# Designing a minibinder for an anti-sigma factor antagonist

The target is an anti-sigma factor antagonist from Bacteroidota, or possibly one domain of it.

Target sequence: MIDYFILNGETTTISLSGRLLSDNDLQAVSAEVEKLKNWKVILDLKDLSYINSSGIAFLVRILTRSRVNGGDTVICKVNSSLQKLFDITKMQDVFKIYDNQEDAIAHFK

Starting binder sequence: GKKFTKADIVKIFDDDEIDLKALSAEEVKKVFVMAAMLKVQGEALDVTYEELVNDFIDVFNDAKDDFGYDEDLTKKDMREIFSEEAFKALRNN

Modelled complex:
């Protein structure tokens, strides 16, 4: 089960929480992503406790969509549940990862 | 457990919503290795490190035109991206 929140402004912040496990969980978030006008995207993962193969594909889809639309996607607030996974897999080589939203916002300045 | 096959990797690459040309070849390799390992871990699939490496190389090299990558991925490349130690660490998690 996943919950999400999208805050629109000078950047778009997508907060994901829970466990990112299935395409059904992603359907509502995907519909909101299709509506985006601002492709300066921040993925806030503070409360995301688990991610699987489908979840990685979803994050990459956002990254590629933002790049095609002249923007970018960065991550912030990777918690201890995911930090080891991201370190082992070198996910920091694909996404820029920031400790907090303020630094992620500054990326787009 | 169920045996890991090349079809598991092909399915990861088969996402129509991902524009692979918007990623560098290095980004594609890292993303799809991570996705493959998360599938192995989440489904408790039976695979050795060497089998995973060989199967990933085969699928990647068959699909590399979609990435604009004109050189084959090698075992040396794979070990630099994804070590046997990383494989064991992910299997134990």

All structures and outcomes here are computed predictions, not measurements.

## The binder's second helix

Design 1. How does the K30Q, L38W variant compare with the starting binder, our first incumbent, in predicted affinity?

Result: It matches it closely, so neither replacement is kept. The binder's Leu38 rests against target Asn52, Ser53, Ile56 and Leu85. The larger Trp38 leaves Asn52 but reaches Ile51, Phe86 and Thr89, hydrogen bonding to the threonine. Binder Gln30, however, gives up the lysine's salt bridge to target Asp93. A gain and a loss may cancel.

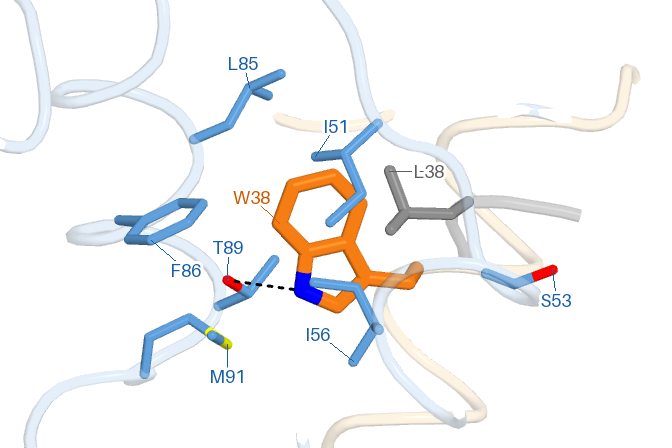
L38W near target Ile56, Phe86 and Thr89, with the old side chain gray, the new one orange and target residues blue. Only one of the repeated predictions is pictured each time, with dashes for its possible hydrogen bonds; the text goes by what most predictions agree on, which may be fewer bonds.

Design 2. Are E27R and A89K predicted to make the binder stick better?

Result: No, they make modelled binding much worse, and the binder cannot be placed reliably. Its Glu27 forms a salt bridge with target Arg67, so an arginine there plausibly turns attraction into repulsion. The lysine, replacing a binder alanine that only grazes target Ile88, could also contribute.

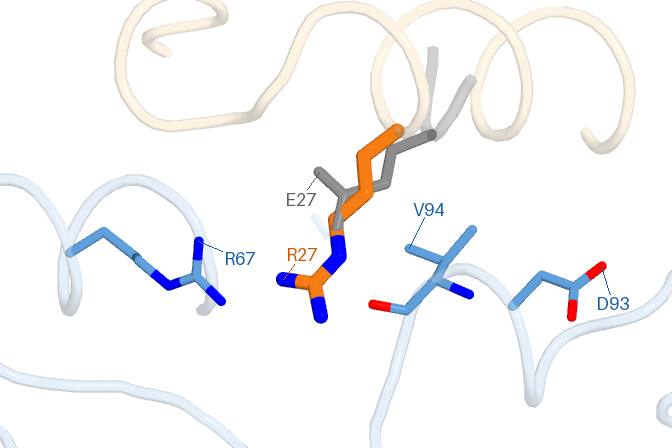
E27R with target Arg67, Asp93 and Val94.

Design 3. Is the D16N, L38W variant a weaker or stronger partner in the model?

Result: Stronger, it appears, and it becomes the incumbent. Binder Trp38 again spreads across the largely nonpolar patch around target Ile56, Leu85 and Phe86, with its hydrogen bond to Thr89. At the end of binder helix 1, Asn16 settles against target Ala57, where the aspartate had no lasting contact. Since design 1 also carries the tryptophan, the difference may lie in neutralizing position 16, keeping Lys30, or both.

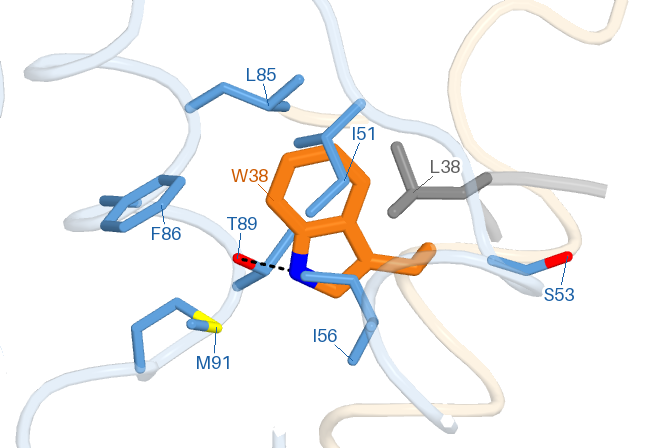
L38W among target Ile51, Ile56, Leu85, Phe86, Thr89 and Met91.

## The loop after the binder's first helix

Design 4. What would you expect D19S and K39I to do to binding strength?

Result: Probably weaken it greatly, so both are dropped. In the binder's loop, Ser19 keeps the aspartate's backbone hydrogen bond to target Thr64 but loses touch with Val68. On helix 2, Ile39 gives up the lysine's faint contact with target Ser53. These small changes hardly explain so large a fall.

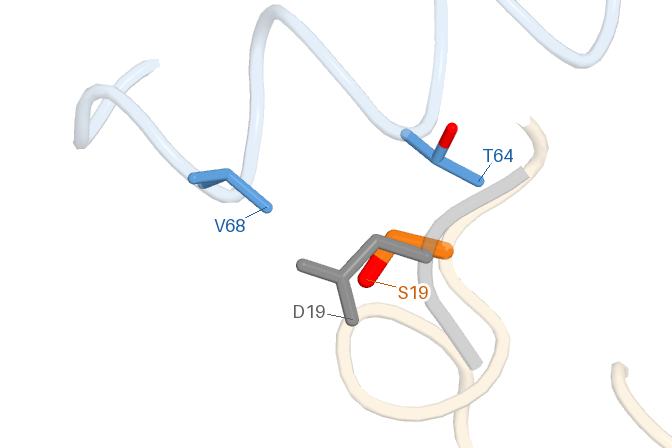
D19S beside target Thr64 and Val68.

Design 5. What do D19V and W38T do to predicted affinity?

Result: They reduce it sharply, and the incumbent stays. Binder Thr38 hydrogen bonds to the backbone of target Ser53 but no longer reaches Ile51, Phe86, Thr89 or Met91. Binder Val19 touches target Thr64 without the former hydrogen bond, and the binder shifts position. A small polar residue probably leaves the tryptophan's site underfilled.

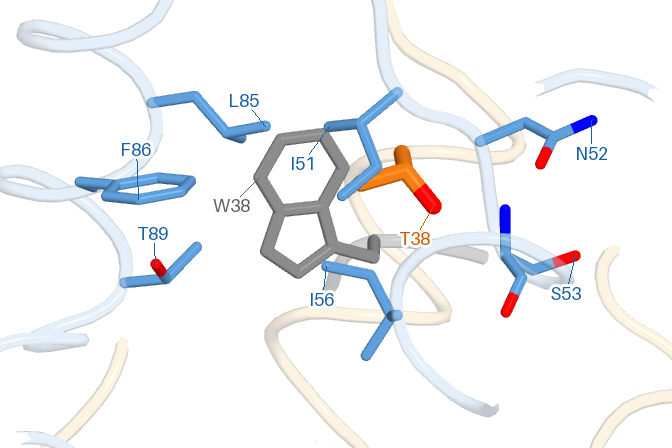
W38T with target Ser53, Ile56, Leu85, Phe86 and Thr89.

Design 6. Is the D19E, K30I variant predicted to be affinity-enhancing, affinity-reducing or neutral?

Result: Affinity-reducing, and it is set aside. Binder Glu19 preserves the aspartate's contacts, while Ile30 adds target Val94 to its contact with Asp93. Yet binder Val31 and Met34 both lose Val94, so the isoleucine may simply displace its neighbours. It also removes a positive charge beside the target's acidic Asp93.

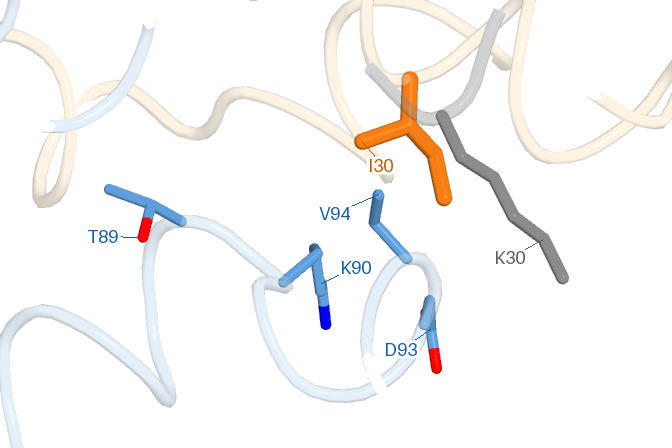
K30I near target Lys90, Asp93 and Val94.

Design 7. How does the I18V, A35V variant compare with the incumbent in modelled affinity?

Result: It outperforms the incumbent and takes its place. Binder Ile18 lies against target Val60, whereas the shorter Val18 also meets Ala57 and Arg61. Val35, on helix 2, only brushes target Ser53 and Ile56. Binder Asn16 gains a hydrogen bond to the backbone of target Ser54 and contact with Phe58, while binder Asp19 lets go of Thr64 and Val68. The loop seems to reseat, though neither replacement can be credited alone.

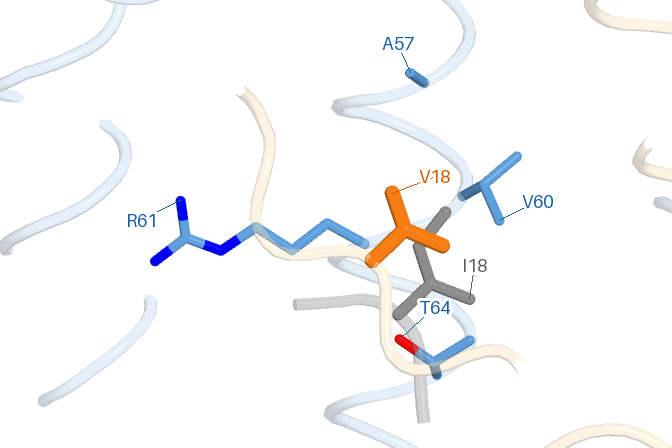
I18V with target Ala57, Val60, Arg61 and Thr64.

## Helix 2 and the rim of the interface

Design 8. Do M37K and W38L improve predicted binding?

Result: No, they make it far worse and are discarded. Binder Leu38 loses target Ile51, Phe86 and Met91, along with the hydrogen bond to Thr89, which leucine's side chain cannot form. Binder Lys37 hydrogen bonds to the backbone of target Ile88 but abandons the methionine's contact with Lys90. Reduced packing and repulsion between the lysines are both plausible causes.

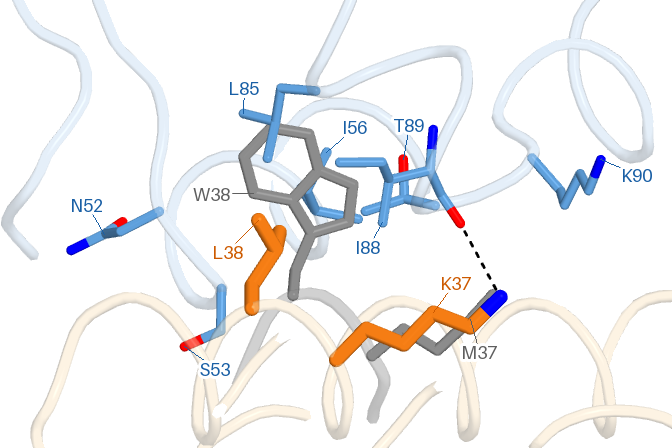
W38L and M37K near target Ile56, Ile88, Thr89 and Lys90.

Design 9. Is the E17R, A22L variant a weaker or stronger predicted partner?

Result: Apparently neither, so the incumbent stands. Binder Arg17 still lies along target Arg61, but like charges now meet where the glutamate made a salt bridge. Binder Leu22 keeps the alanine's contact with target Thr64 and extends to Val68. Either this packing compensates, or the salt bridge is worth little.

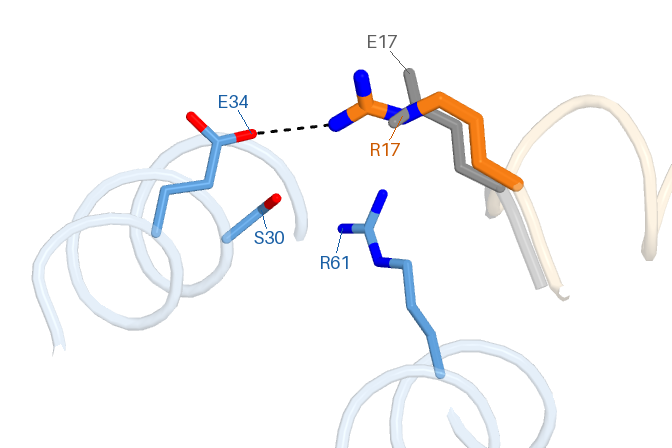
E17R with target Ser30, Glu34 and Arg61.

Design 10. What would you expect from D15E, E27D and A86D?

Result: Probably no real change in binding, and none is carried forward. Binder Asp27 retains the salt bridge to target Arg67, suggesting that either acid can serve. On binder helix 5, Asp86 adds a salt bridge to target Lys90, while Glu15 on helix 1 just grazes target Asp23. The extra charge pair brings no evident net benefit.

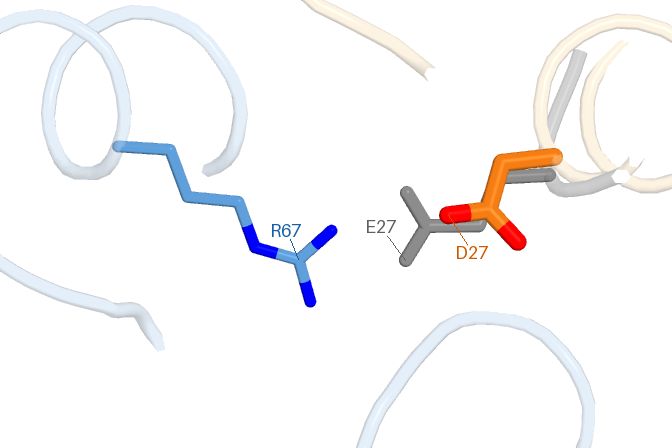
E27D beside target Arg67.

Design 11. What do N16E and W38L do to computed affinity?

Result: They reduce it, and both are dropped. Binder Glu16 loses the asparagine's hydrogen bonds to target Ser54 and its packing against Ala57 and Phe58, and brings a negative charge near Asp23. Binder Leu38 again falls short of target Ile51, Phe86 and Met91, and here of Thr89 too. Either replacement could account for the decline.

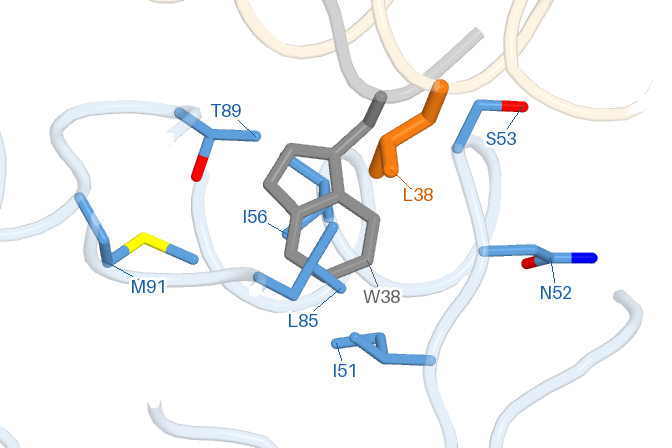
W38L with target Ile51, Ile56, Leu85, Thr89 and Met91.

Design 12. Would the model class the K39I, Q41L, M78L variant as affinity-enhancing, affinity-reducing or neutral?

Result: Affinity-enhancing, so all three enter the incumbent. Binder Ile39 skims target Ser53 as the lysine did, Leu41 adds a light touch on Thr89 to one on Leu85, and Leu78 on helix 4 stays clear of the target. Binder Leu23 gains target Leu63. Nonpolar residues may suit the surroundings of binder Trp38, but the contacts explain little. K39I also appears in design 4, which casts suspicion on D19S for that loss.

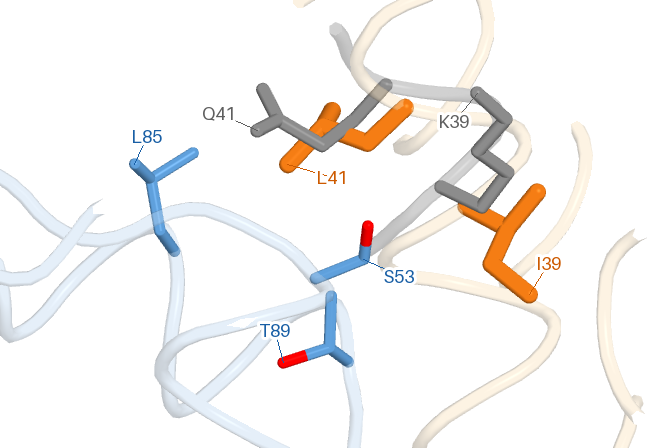
Q41L and K39I near target Ser53, Leu85 and Thr89.

## The binder's loop and flanking helices

Design 13. How does the A22L, K30P, L90Q variant compare in predicted affinity?

Result: It falls far short of the incumbent, which stays. Binder Leu22 reaches target Val68, as in the roughly neutral design 9, making the other replacements likelier causes. Binder Pro30 trades target Asp93 for Lys90 and Val94, and proline, lacking a backbone NH, may distort helix 2. On helix 5, polar Gln90 loses the leucine's packing against target Ile88.

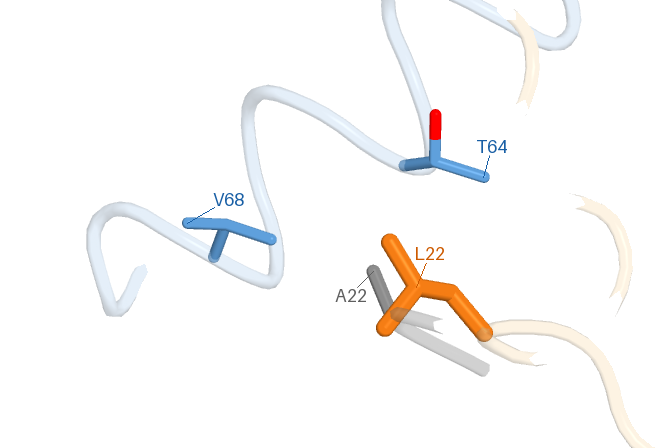
A22L beside target Thr64 and Val68.

Design 14. Are L23F and M37E expected to make the binder hold more tightly?

Result: No, predicted binding is much worse, and neither is kept. Binder Phe23 adds target Val60 to the leucine's contacts with Leu63 and Thr64, and binder Glu37 forms a salt bridge with target Lys90. Those apparent gains do not explain the outcome. The ring may be too bulky, or position 37 may prefer an uncharged chain, which would also fit design 8.

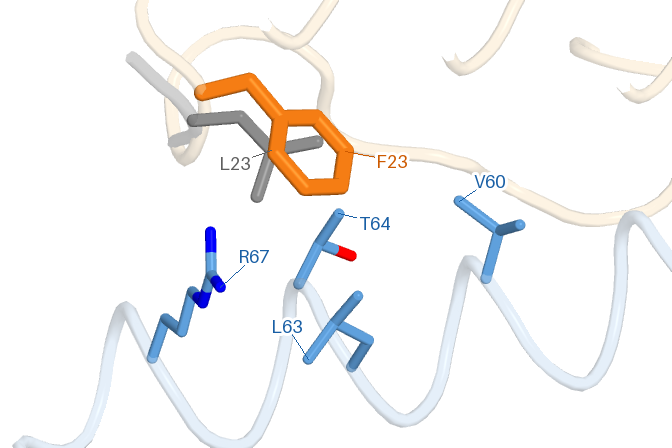
L23F with target Val60, Leu63, Thr64 and Arg67.

Design 15. Is the D15L, M34Q, N93V variant a weaker or stronger partner in the prediction?

Result: Much weaker, it appears, so all are dropped. Binder Met34 nestles against target Ile56, Met91 and Val94. Gln34 hydrogen bonds to the backbone of Thr89 but loses Ile56 and Val94, probably a poor exchange on a nonpolar surface. At the binder's tail, Val93 touches target Leu85 and forfeits the asparagine's hydrogen bond to Lys84. Binder Leu15 removes a like charge near target Asp23 and meets Arg61, without rescuing the design.

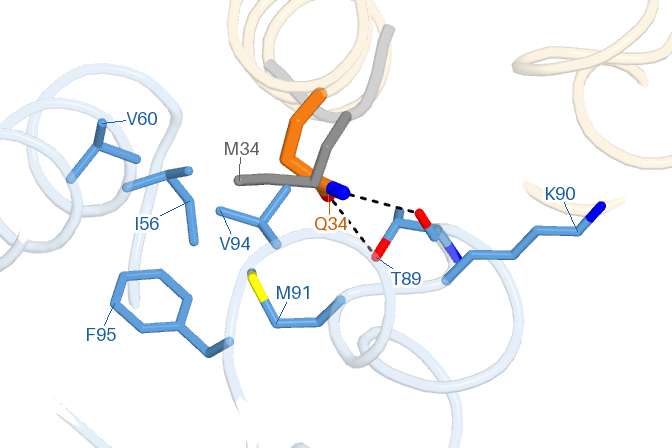
M34Q near target Ile56, Thr89, Met91 and Val94.

Design 16. What would you expect V18A and L20R to do to binding?

Result: Probably weaken it, leaving the incumbent in place. Binder Ala18 touches target Val68 instead of the valine's Ala57 and Arg61, and binder Arg20 loses the leucine's slight contact with Val60. Binder Asn16 and Glu17 also lose their partners, although Asp19 pairs with target Arg65. The loop may slide when its nonpolar side chains are removed.

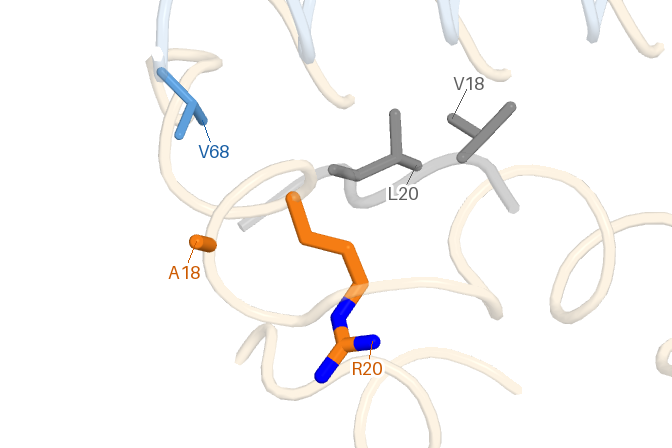
V18A and L20R with target Val68, the old binder overlaid on the new pose.

Design 17. What do N16E, E27M and W38L do to modelled affinity?

Result: They reduce it greatly and are discarded. Binder Glu16 leaves target Ala57, and binder Leu38 loses Ile51, Asn52, Phe86 and the hydrogen bond to Thr89. Binder Met27 exchanges the salt bridge to target Arg67 for contact with Val94. The drop exceeds that of design 11, which hints that the salt bridge matters, though the incumbents differ.

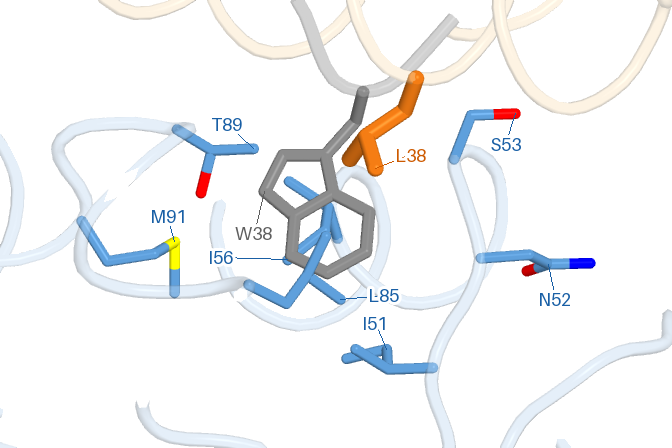
W38L among target Ile51, Asn52, Ile56, Leu85 and Thr89.

Design 18. Is the D15Y, E17A variant computed to be affinity-enhancing, affinity-reducing or neutral?

Result: Affinity-reducing, so neither is kept. Binder Tyr15 only grazes target Arg61, while Ala17 loses both packing and salt bridge there. Binder Val18 and Ala22 lose their contacts too. Since arginine is tolerated in design 9, length at position 17 may count for more than charge, though the tyrosine could also be responsible.

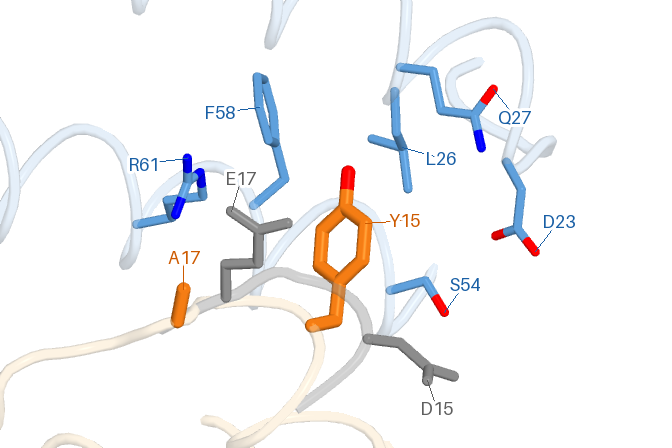
D15Y and E17A near target Asp23, Phe58 and Arg61.

## What this target wants from a binder

The best overall is design 12, which carries D16N, I18V, A35V, L38W, K39I, Q41L and M78L. Its interface is confidently modelled, and its predicted binding is far better than the starting binder's.

Final sequence: GKKFTKADIVKIFDDNEVDLKALSAEEVKKVFVMVAMWIVLGEALDVTYEELVNDFIDVFNDAKDDFGYDEDLTKKDLREIFSEEAFKALRNN

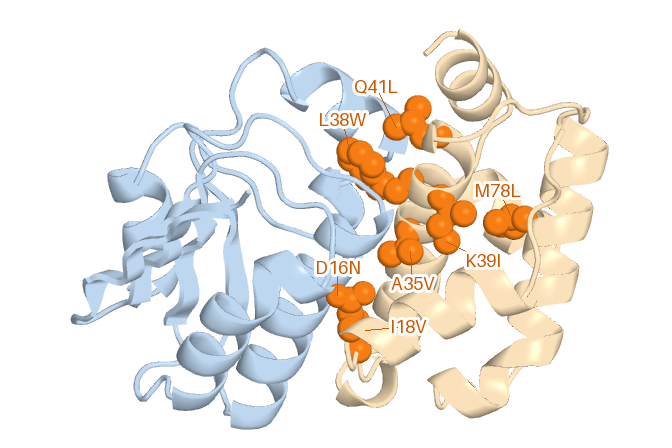
The final complex, with the target pale blue, the binder pale orange and side chains that differ from the start as orange spheres.

Most replacements are tested in combination, so these preferences are inferences. On binder helix 2, the predictions favor tryptophan at 38, covering target Ile51, Ile56, Leu85 and Phe86 and hydrogen bonding to Thr89. They favor methionines at 34 and 37 along the target's Thr89 to Val94 stretch, an acid at 27 facing target Arg67, and possibly nonpolar residues at 39 and 41.

In and beside the binder's loop, they favor neutral Asn16 and compact Val18 against target Ala57, a long side chain at 17 along Arg61, and Leu23 against Leu63 and Thr64. Near the binder's tail, they favor keeping Leu90 on target Ile88 and Asn93 by Lys84.

The predictions argue against shrinking binder position 38, placing a charge at 37 or a polar residue at 34, removing the acid at 27, or putting proline in helix 2. Every design that replaces binder Asp19 also fares worse, for reasons the contacts leave unclear. A new salt bridge or hydrogen bond is not enough to expect tighter binding, especially when it costs nonpolar packing.